The target is a heavy-metal-associated domain-containing protein from Bizionia myxarmorum, possibly a single domain of it: MRLTNSLNFNHYIMIDTYTISGMTCSGCKKSVEEALLKLEAIDAVNINLETAEAKITMNKKVEMAILQDALSGSYTISKKEKSHIFKRFKI

The starting binder is an antibody Fv with heavy and light variable domains: VH: EVQLQQSGAELVKPGSSVKISCKTSGDLSGGSILNWVKQSHGKSLEWIGNIFTVADAIRYNQKFKGKATLTVDKSSSTAYIQLNSLTSEDSAVYYCARYVLVPEDSDDDPKDYWGQGTTLTVSS VL: DIVMTQSPASLSASVGDTVTITCRASEFIGNYLTWYQQKQGGSPQLLVYAASNLADAVPSRFSGSGSGTQFSLKINRLQPEDFGTYYCQHDYGRTEAFGGGTKLEIK

Co-folded model of the target and the binder:
């Protein structure tokens, strides 16, 4: 959620699915989750270690470069599926 | 109209576990946030946590981590809350609620629906 | 954690009165504020979403206002069916929380 402008509250919820390479254990999963959740635009991260998939819930669009920069250099992120976008309220 | 049907009242002993179900009509694939809410007798509503079905994201109120486990079975459109290590402080009415989100390209309004509540009594 | 403080905790009013219930958030929540009505023996029901939008079939005598940290629910021309408890709730960020409730008794 944005904290800087009450008139520009995001009326949308976006879910993007990514592949994150380099996660080999539950400690890596937790590290990646924590790194991504430092970004204000990210509301939730759901990681499946077996498939290397991350479903990321965002309150506004986050570019791939920003996501990659948030992760340590041993992790590589790529987009797997198109965004699912929902309206939170009638606009 | 969407209806949420919760499982029946539970009377259980301290230290046991219970699993409360909430069956919702309709398809969960369109985006829903499934909330669980506790209401002790004569007290306010407390948010326990939720599941965002498309994202498979589960959030908990910190107070309920370790006490409650939320799951959803999308094939049967049924949400569950499991409560562990029960004490008399867990005695309450438990509600499920479904907030149905609207796809970006739709003119529909989002909808809010509540189950009828499930009374849990923990008694020695 | 964001704490929602509701006031008053209870109030009594006559049919035809206008009443105002307030809700204060401990931190900025924008317009992510919902009002619920819970009648005796029933489940909560949505009254207002996004601080000021009336839910379907809610009479226009209800109105919500506010943003940021200060919010109000106003009920004009109070009717007998308005008896019950009113809750504010935020869903800002990664958590949700309810206010303590306002019990509205009609004489």
């Amino acid at each position: 959620m944005r904290l800087t402008n009450s008139l520009n509250f995001n009326h949308y919820i976006m879910i993007d699915t990514y592949t994150i390479s380099g996660m080999t254990c539950s400690g890596c999963k937790k590290s990646v989750e924590e790194a991504l959740l430092k970004l204000e635009a990210i509301d939730a991260v759901n990681i499946n270690l077996e498939t290397a998939e991350a479903k990321i819930t965002m309150n506004k669009k986050v570019e791939m470069a920003i996501l990659q920069d948030a992760l340590s250099g041993s992790y590589t992120i790529s987009k797997k599926e198109k965004s699912h976008i929902f309206k939170r309220f009638k606009i | 109209e969407v209806q949420l049907q919760q499982s029946g009242a539970e009377l259980v002993k301290p230290g046991s576990s219970v699993k409360i179900s909430c069956k919702t009509s309709g398809d969960l694939s369109g985006g829903s946030i499934l909330n669980w809410v506790k209401q002790s007798h004569g007290k306010s509503l407390e948010w326990i946590g939720n599941i965002f079905t498309v994202a498979d994201a589960i959030r908990y109120n910190q107070k309920f981590k370790g006490k409650a486990t939320l799951t959803v079975d999308k094939s049967s459109s049924t949400a569950y809350i499991q409560l562990n290590s029960l004490t008399s402080e867990d005695s309450a009415v438990y509600y499920c609620a479904r907030y149905v989100l609207v796809p970006e390209d739709s003119d529909d309004d989002p909808k809010d629906y509540w189950g009828q509540g499930t009374t849990l009594t923990v008694s020695s | 954690d964001i704490v929602m403080t509701q006031s008053p905790a209870s109030l009594s009013a006559s049919v035809g009165d206008t009443v105002t219930i307030t809700c204060r958030a401990s931190e900025f929540i924008g317009n992510y504020l919902t009002w619920y009505q819970q009648k005796q023996g029933g489940s909560p029901q949505l009254l207002v979403y996004a601080a000021s939008n009336l839910a379907d079939a809610v009479p226009s005598r209800f109105s919500g206002s506010g943003s940021g940290t200060q919010f109000s629910l106003k009920i004009n021309r109070l009717q007998p069916e308005d008896f019950g408890t009113y809750y504010c709730q935020h869903d800002y960020g990664r958590t949700e929380a309810f206010g303590g409730g306002t019990k509205l008794e009609i004489k």

The site combines strand residues of the target, including I13, I15, D43, T57 and I85 to K87, with the loop residues R88, F89 and K90 near its C-terminus. Heavy CDR-H2 lies on the hydrophobic patch around I15 and F86, CDR-H3 runs along I85 to K90, and the light chain meets R88, F89 and the region from L37 to D43. Binder residues are marked heavy or light and numbered sequentially along each chain; unmarked residues are the target's. All structures and binding effects described here are computed predictions, not measurements.

The first variant changes A to M at light position 50, in CDR-L2, where the alanine packs against F89. The predicted interface is plausibly more stable, and the change is carried forward. Methionine keeps F89 and also reaches H11, while heavy D108, D109 and P110 gain contacts with K87. A long, flexible side chain probably fills space between the two target rings that alanine cannot.

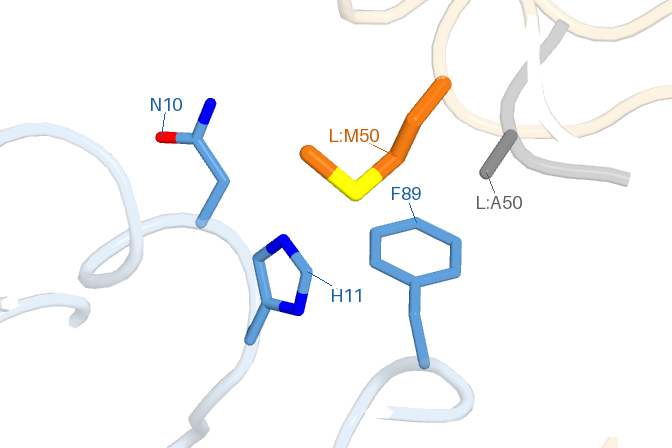
Light A to M at position 50 near N10, H11 and F89, with the old side chain gray, the new one orange and target residues blue. These views use one predicted model apiece and draw its polar contacts as dashes; the description keeps to bonds found in a majority of the models.

The next variant changes N to M at light position 31, a CDR-L1 residue with no persistent target contact. For this binder, the change is predicted to be binding-neutral, and it is not kept. The methionine also finds no lasting partner, which may explain the indifference.

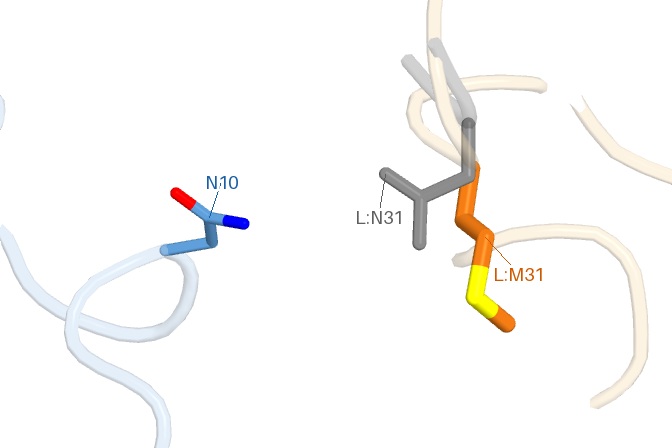
Light N to M at position 31, shown with N10.

Three changes are then combined: G to D at heavy position 30, G to P at heavy position 31 and Y to N at light position 32. Both CDR-H1 glycines graze F86, while the CDR-L1 tyrosine hydrogen-bonds to N10 and packs against R88. In predicted binding, this is a step backward from the running best. Heavy P31 rests on F86, but heavy D30 and light N32 make no stable contact, and heavy D109 loses its salt bridge to K87. Removing the tyrosine ring is a plausible cost, though it is not tested alone.

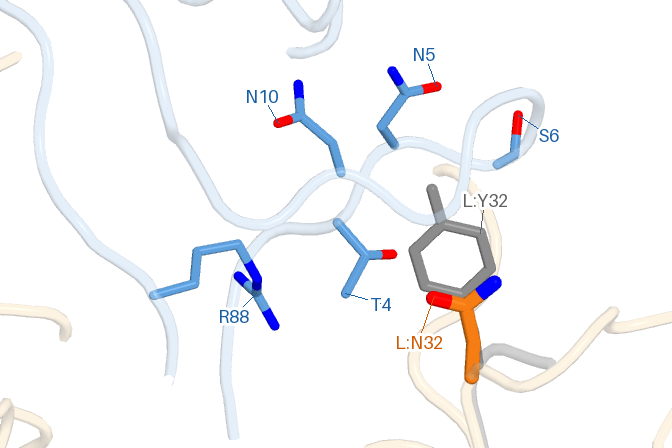
Light Y to N at position 32, shown with T4, N5, S6, N10 and R88.

In CDR-H3, a variant changes V to L at heavy position 102, D to E at 108 and P to H at 110. The valine packs against K87 and pairs with its backbone, the aspartate's backbone bonds to K87, and the proline touches K87, R88 and F89. The modelled binder underperforms the running best. Leucine preserves the valine's contacts, but glutamate only brushes K90 and histidine retains just F89. The heavy D109 salt bridge to K87 also goes, along with contacts to Y12 and N10. The loop may fit less closely, with no single change identifiable as the cause.

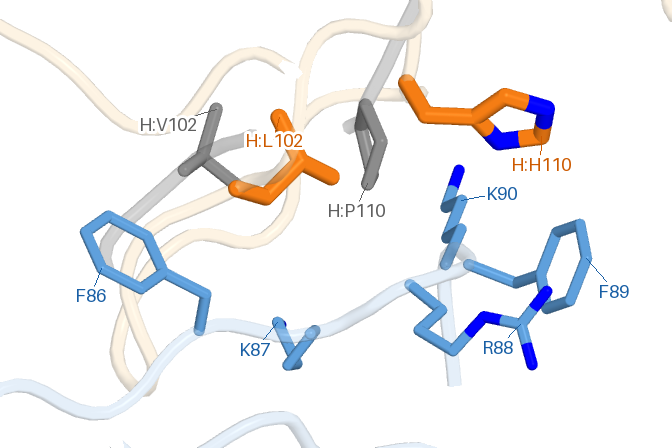
Heavy V to L at position 102 and P to H at position 110, shown with F86 through K90.

Another variant changes F to A at heavy position 52, P to V at heavy 103 and P to D at heavy 110. The CDR-H2 phenylalanine covers I13, I15, T57 and F86; the first proline lightly touches I85 to K87, and the second packs along K87 to F89. Together, the changes appear to compromise predicted binding. The pose shifts: heavy A52 now meets F9, heavy V103 meets F86, and heavy D110 contacts F89 and K90, while heavy D56 loses N46 and K55. Losing a large aromatic residue and two loop-stiffening prolines at once may loosen the fit.

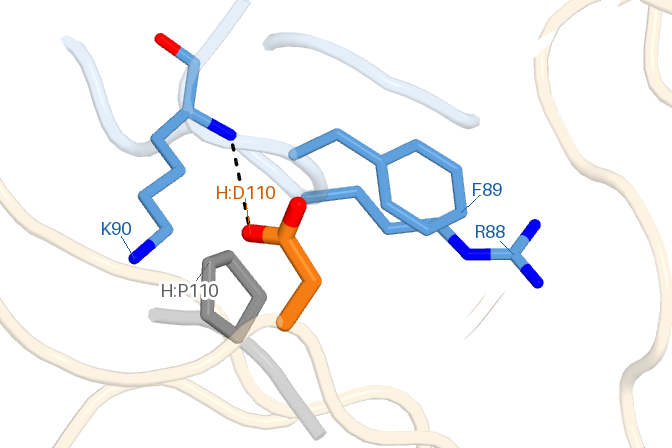
Heavy P to D at position 110 near R88, F89 and K90, with the old binder laid onto the new pose.

Next comes A to P at heavy position 57, in CDR-H2, where the alanine lies in marginal contact with A44 and N46. This binder is expected to bind far less avidly than the running best. No reliable pose emerges, so contacts cannot explain the result. Proline restricts the backbone and removes an amide hydrogen, which could distort the loop beside heavy D56.

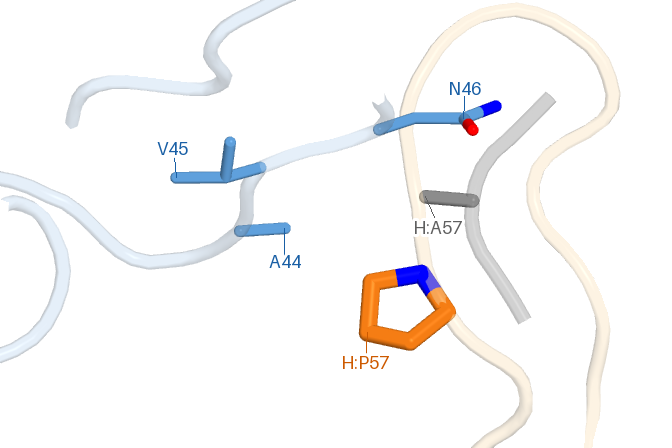
Heavy A to P at position 57, shown with A44, V45 and N46.

At light position 49, a framework tyrosine that packs against F89 is changed from Y to K. The modelled interface is plausibly as stable as before, and the tyrosine stays. Lysine still lies against F89, and light N53 joins it there. The lysine's aliphatic stem seems an adequate substitute for the ring.

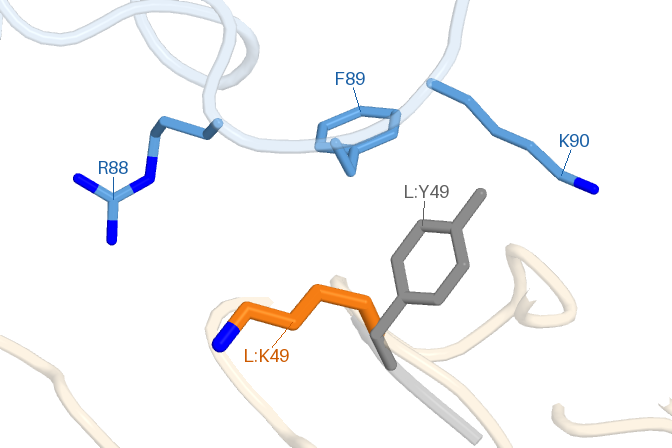
Light Y to K at position 49, shown with R88, F89 and K90.

The following variant changes D to Y at light position 91, where the CDR-L3 aspartate forms a salt bridge with R88. The change is predicted to hinder binding. Tyrosine packs against F89 instead, and light F28 and Y32 pick up F9, but the salt bridge is gone, as are other contacts with F86, K87 and N10. Added aromatic packing apparently does not repay the loss of the arginine's charge partner.

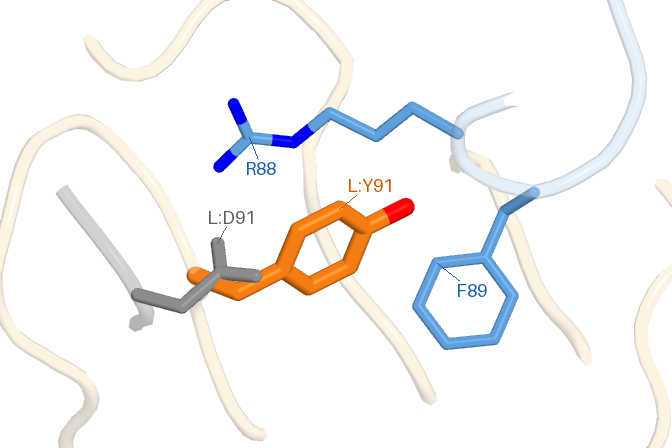
Light D to Y at position 91, shown with R88 and F89.

A heavy-chain variant combines G to N at position 30, V to I at 102 and S to N at 106. The glycine grazes F86, the valine packs against K87, and the valine and serine both bond to K87 through their backbones. Computed binding takes a step backward from the running best. Those backbone bonds survive, heavy N30 still only skims F86, and heavy I102 extends to F89 and K90. Elsewhere, gains at N46, R88 and L7 accompany losses at F86, Y12 and K87. This mixed exchange offers no clear explanation.

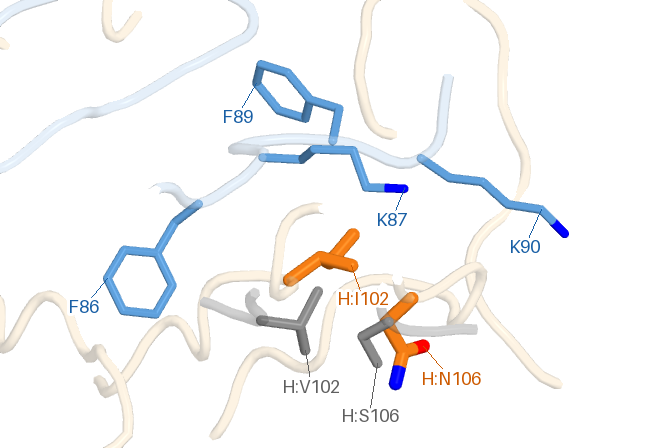
Heavy V to I at position 102 and S to N at position 106, shown with F86, K87, F89 and K90.

At heavy position 54, V is changed to I; the CDR-H2 valine packs against I15 and F86. In the prediction, the binder performs like the running best, which remains unchanged. Isoleucine holds both contacts and adds H84, suggesting room for an extra methylene but little benefit from it alone.

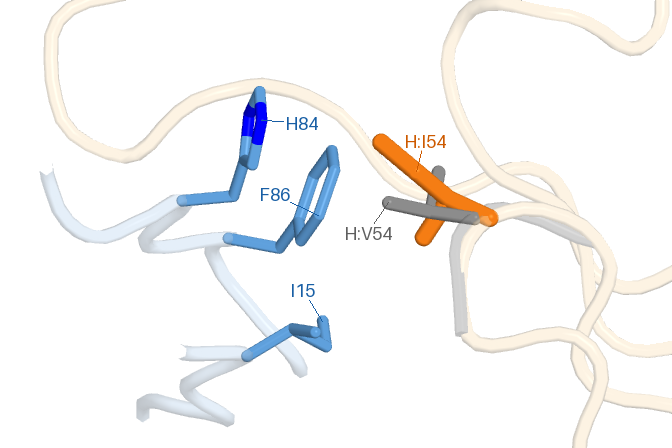
Heavy V to I at position 54, shown with I15, H84 and F86.

A single change, F to S at heavy position 52, replaces the ring that covers I13, I15, T57 and F86. It appears to compromise modelled binding. Serine makes no lasting contact, and heavy L101 loses I13, although heavy Y99 gains F89. A small polar side chain probably leaves this hydrophobic patch uncovered, consistent with the earlier variant containing alanine here.

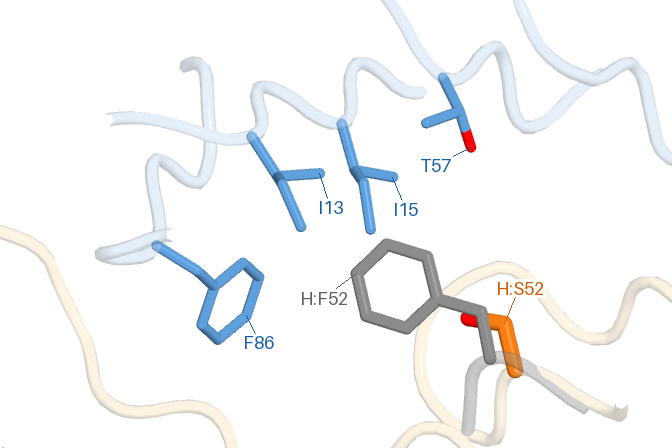
Heavy F to S at position 52, shown with I13, I15, T57 and F86.

In CDR-L3, G is changed to K at light position 93, where the glycine only just reaches D43. This binder is expected to bind more avidly than the running best and takes its place. Lysine forms a salt bridge with E40, in a target loop. The new charge pair seems to outweigh the packing lost between heavy F52 and F86, heavy L101 and I13, and light R94 and D43.

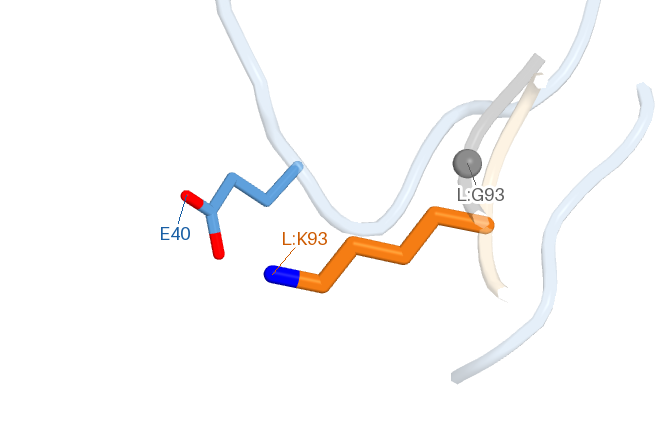
Light G to K at position 93, shown with E40.

The next variant combines V to I at heavy position 54, G to S at light 30 and N to M at light 31. The valine now touches I15, H84 and F86, the glycine has no regular partner, and the asparagine grazes H11. The computed interface is plausibly more stable, and all three changes are carried forward. Heavy I54 contacts H84 and F86, light S30 stays clear of the target, and light M31 packs against H11. That packing may contribute, but the isoleucine and methionine were each neutral on an earlier background and the serine is untested alone, so none can be credited individually.

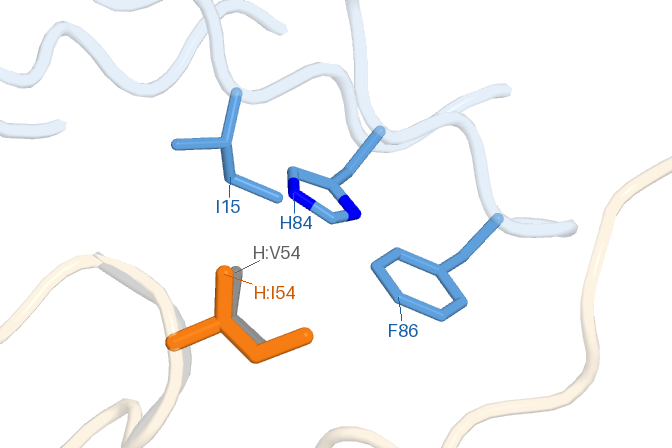
Heavy V to I at position 54, shown with I15, H84 and F86.

At heavy position 50, in CDR-H2, N is changed to F; the asparagine makes glancing contact with the target's terminal I91. For this binder, the change is predicted to hinder binding. Phenylalanine packs against I91 and contacts appear at K55, D43 and K90, while light R94 loses its packing on L37. The contacts do not readily explain the decline, though the ring may be too bulky here.

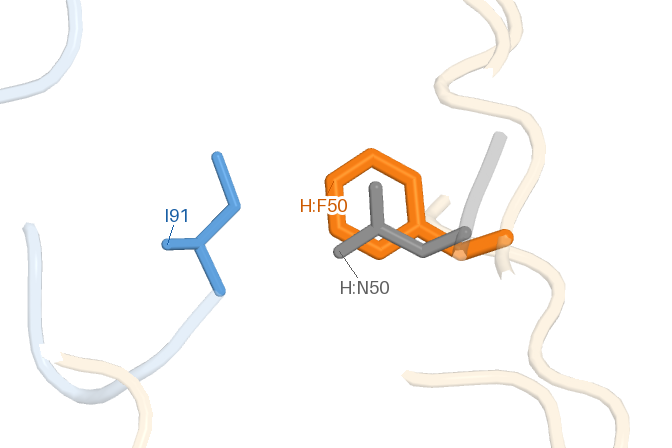
Heavy N to F at position 50, shown with I91.

The change of D to Y at light position 91 is then made on the current running best. Here the aspartate holds R88 through a salt bridge and a backbone hydrogen bond, and both packs against and hydrogen-bonds to I91. In predicted binding, this is a large step backward. Tyrosine bonds to the F89 backbone and packs along F89 to I91, but releases R88. Despite further packing on K90 and I91, light M31 loses H11 and light E96 loses I91. The missing charge pair is again the likely cost.

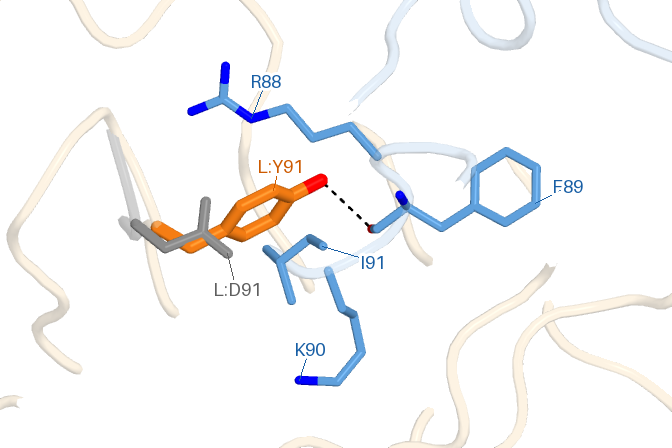
Light D to Y at position 91, shown with R88, F89, K90 and I91.

A further variant combines N to M at heavy position 50, Y to A at light 49 and D to Y at light 91. The original residues respectively graze I91, pack against F89, and hold R88 and I91. The modelled binder greatly underperforms the running best. Heavy M50 has no stable contact, and light A49 and Y91 both rest on F89. CDR-H3 gains contacts with K87, but heavy D112 loses its salt bridge to K90 and light M31 loses H11. The tyrosine at light 91 causes a similarly large predicted drop alone, so it could account for much of this one.

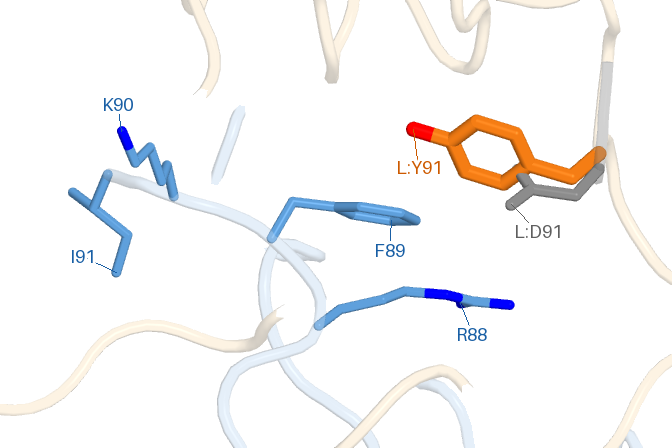
Light D to Y at position 91 in the combined variant, shown with R88, F89, K90 and I91.

The overall best design carries heavy I54 and light S30, M31, M50 and K93. It is predicted to bind far better than the start, with moderate confidence in its interface. Its sequence is: VH: EVQLQQSGAELVKPGSSVKISCKTSGDLSGGSILNWVKQSHGKSLEWIGNIFTIADAIRYNQKFKGKATLTVDKSSSTAYIQLNSLTSEDSAVYYCARYVLVPEDSDDDPKDYWGQGTTLTVSS VL: DIVMTQSPASLSASVGDTVTITCRASEFISMYLTWYQQKQGGSPQLLVYMASNLADAVPSRFSGSGSGTQFSLKINRLQPEDFGTYYCQHDYKRTEAFGGGTKLEIK

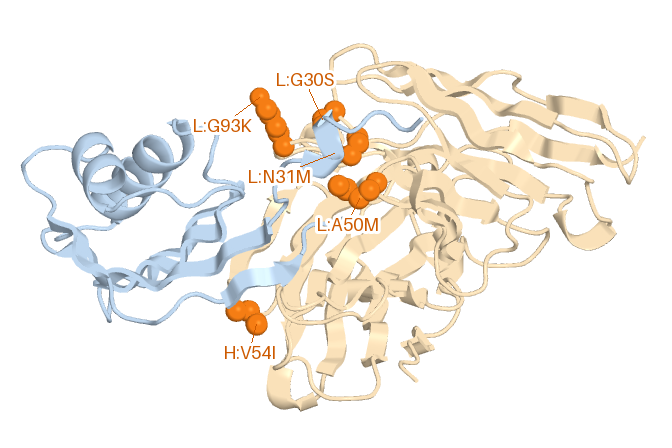
The final complex, with the target pale blue, the binder pale orange and side chains that differ from the start as orange spheres.

The predictions favor a binder that covers the target's hydrophobic surfaces and pairs its charges. A large aromatic residue at heavy 52 suits the patch of I13, I15, T57 and F86, with valine or isoleucine beside it at heavy 54. Methionine at light 50 spans H11 and F89, and the best design adds light M31 and retains light Y32 around H11. Light 49 tolerates tyrosine or lysine against F89. Aspartate at light 91 is favored for R88 and lysine at light 93 for E40. The final model also pairs heavy D56 with K55 and heavy D112 with K90, while heavy V102 and E104 bond backbone to backbone with K87 and I85, and light R94 bonds to the backbone at L37, L39 and I42.

The predictions disfavor tyrosine at light 91, a small residue at heavy 52, phenylalanine at heavy 50 and proline at heavy 57. Combinations that remodel CDR-H3 or remove light Y32 also fare worse, although their individual changes remain unresolved.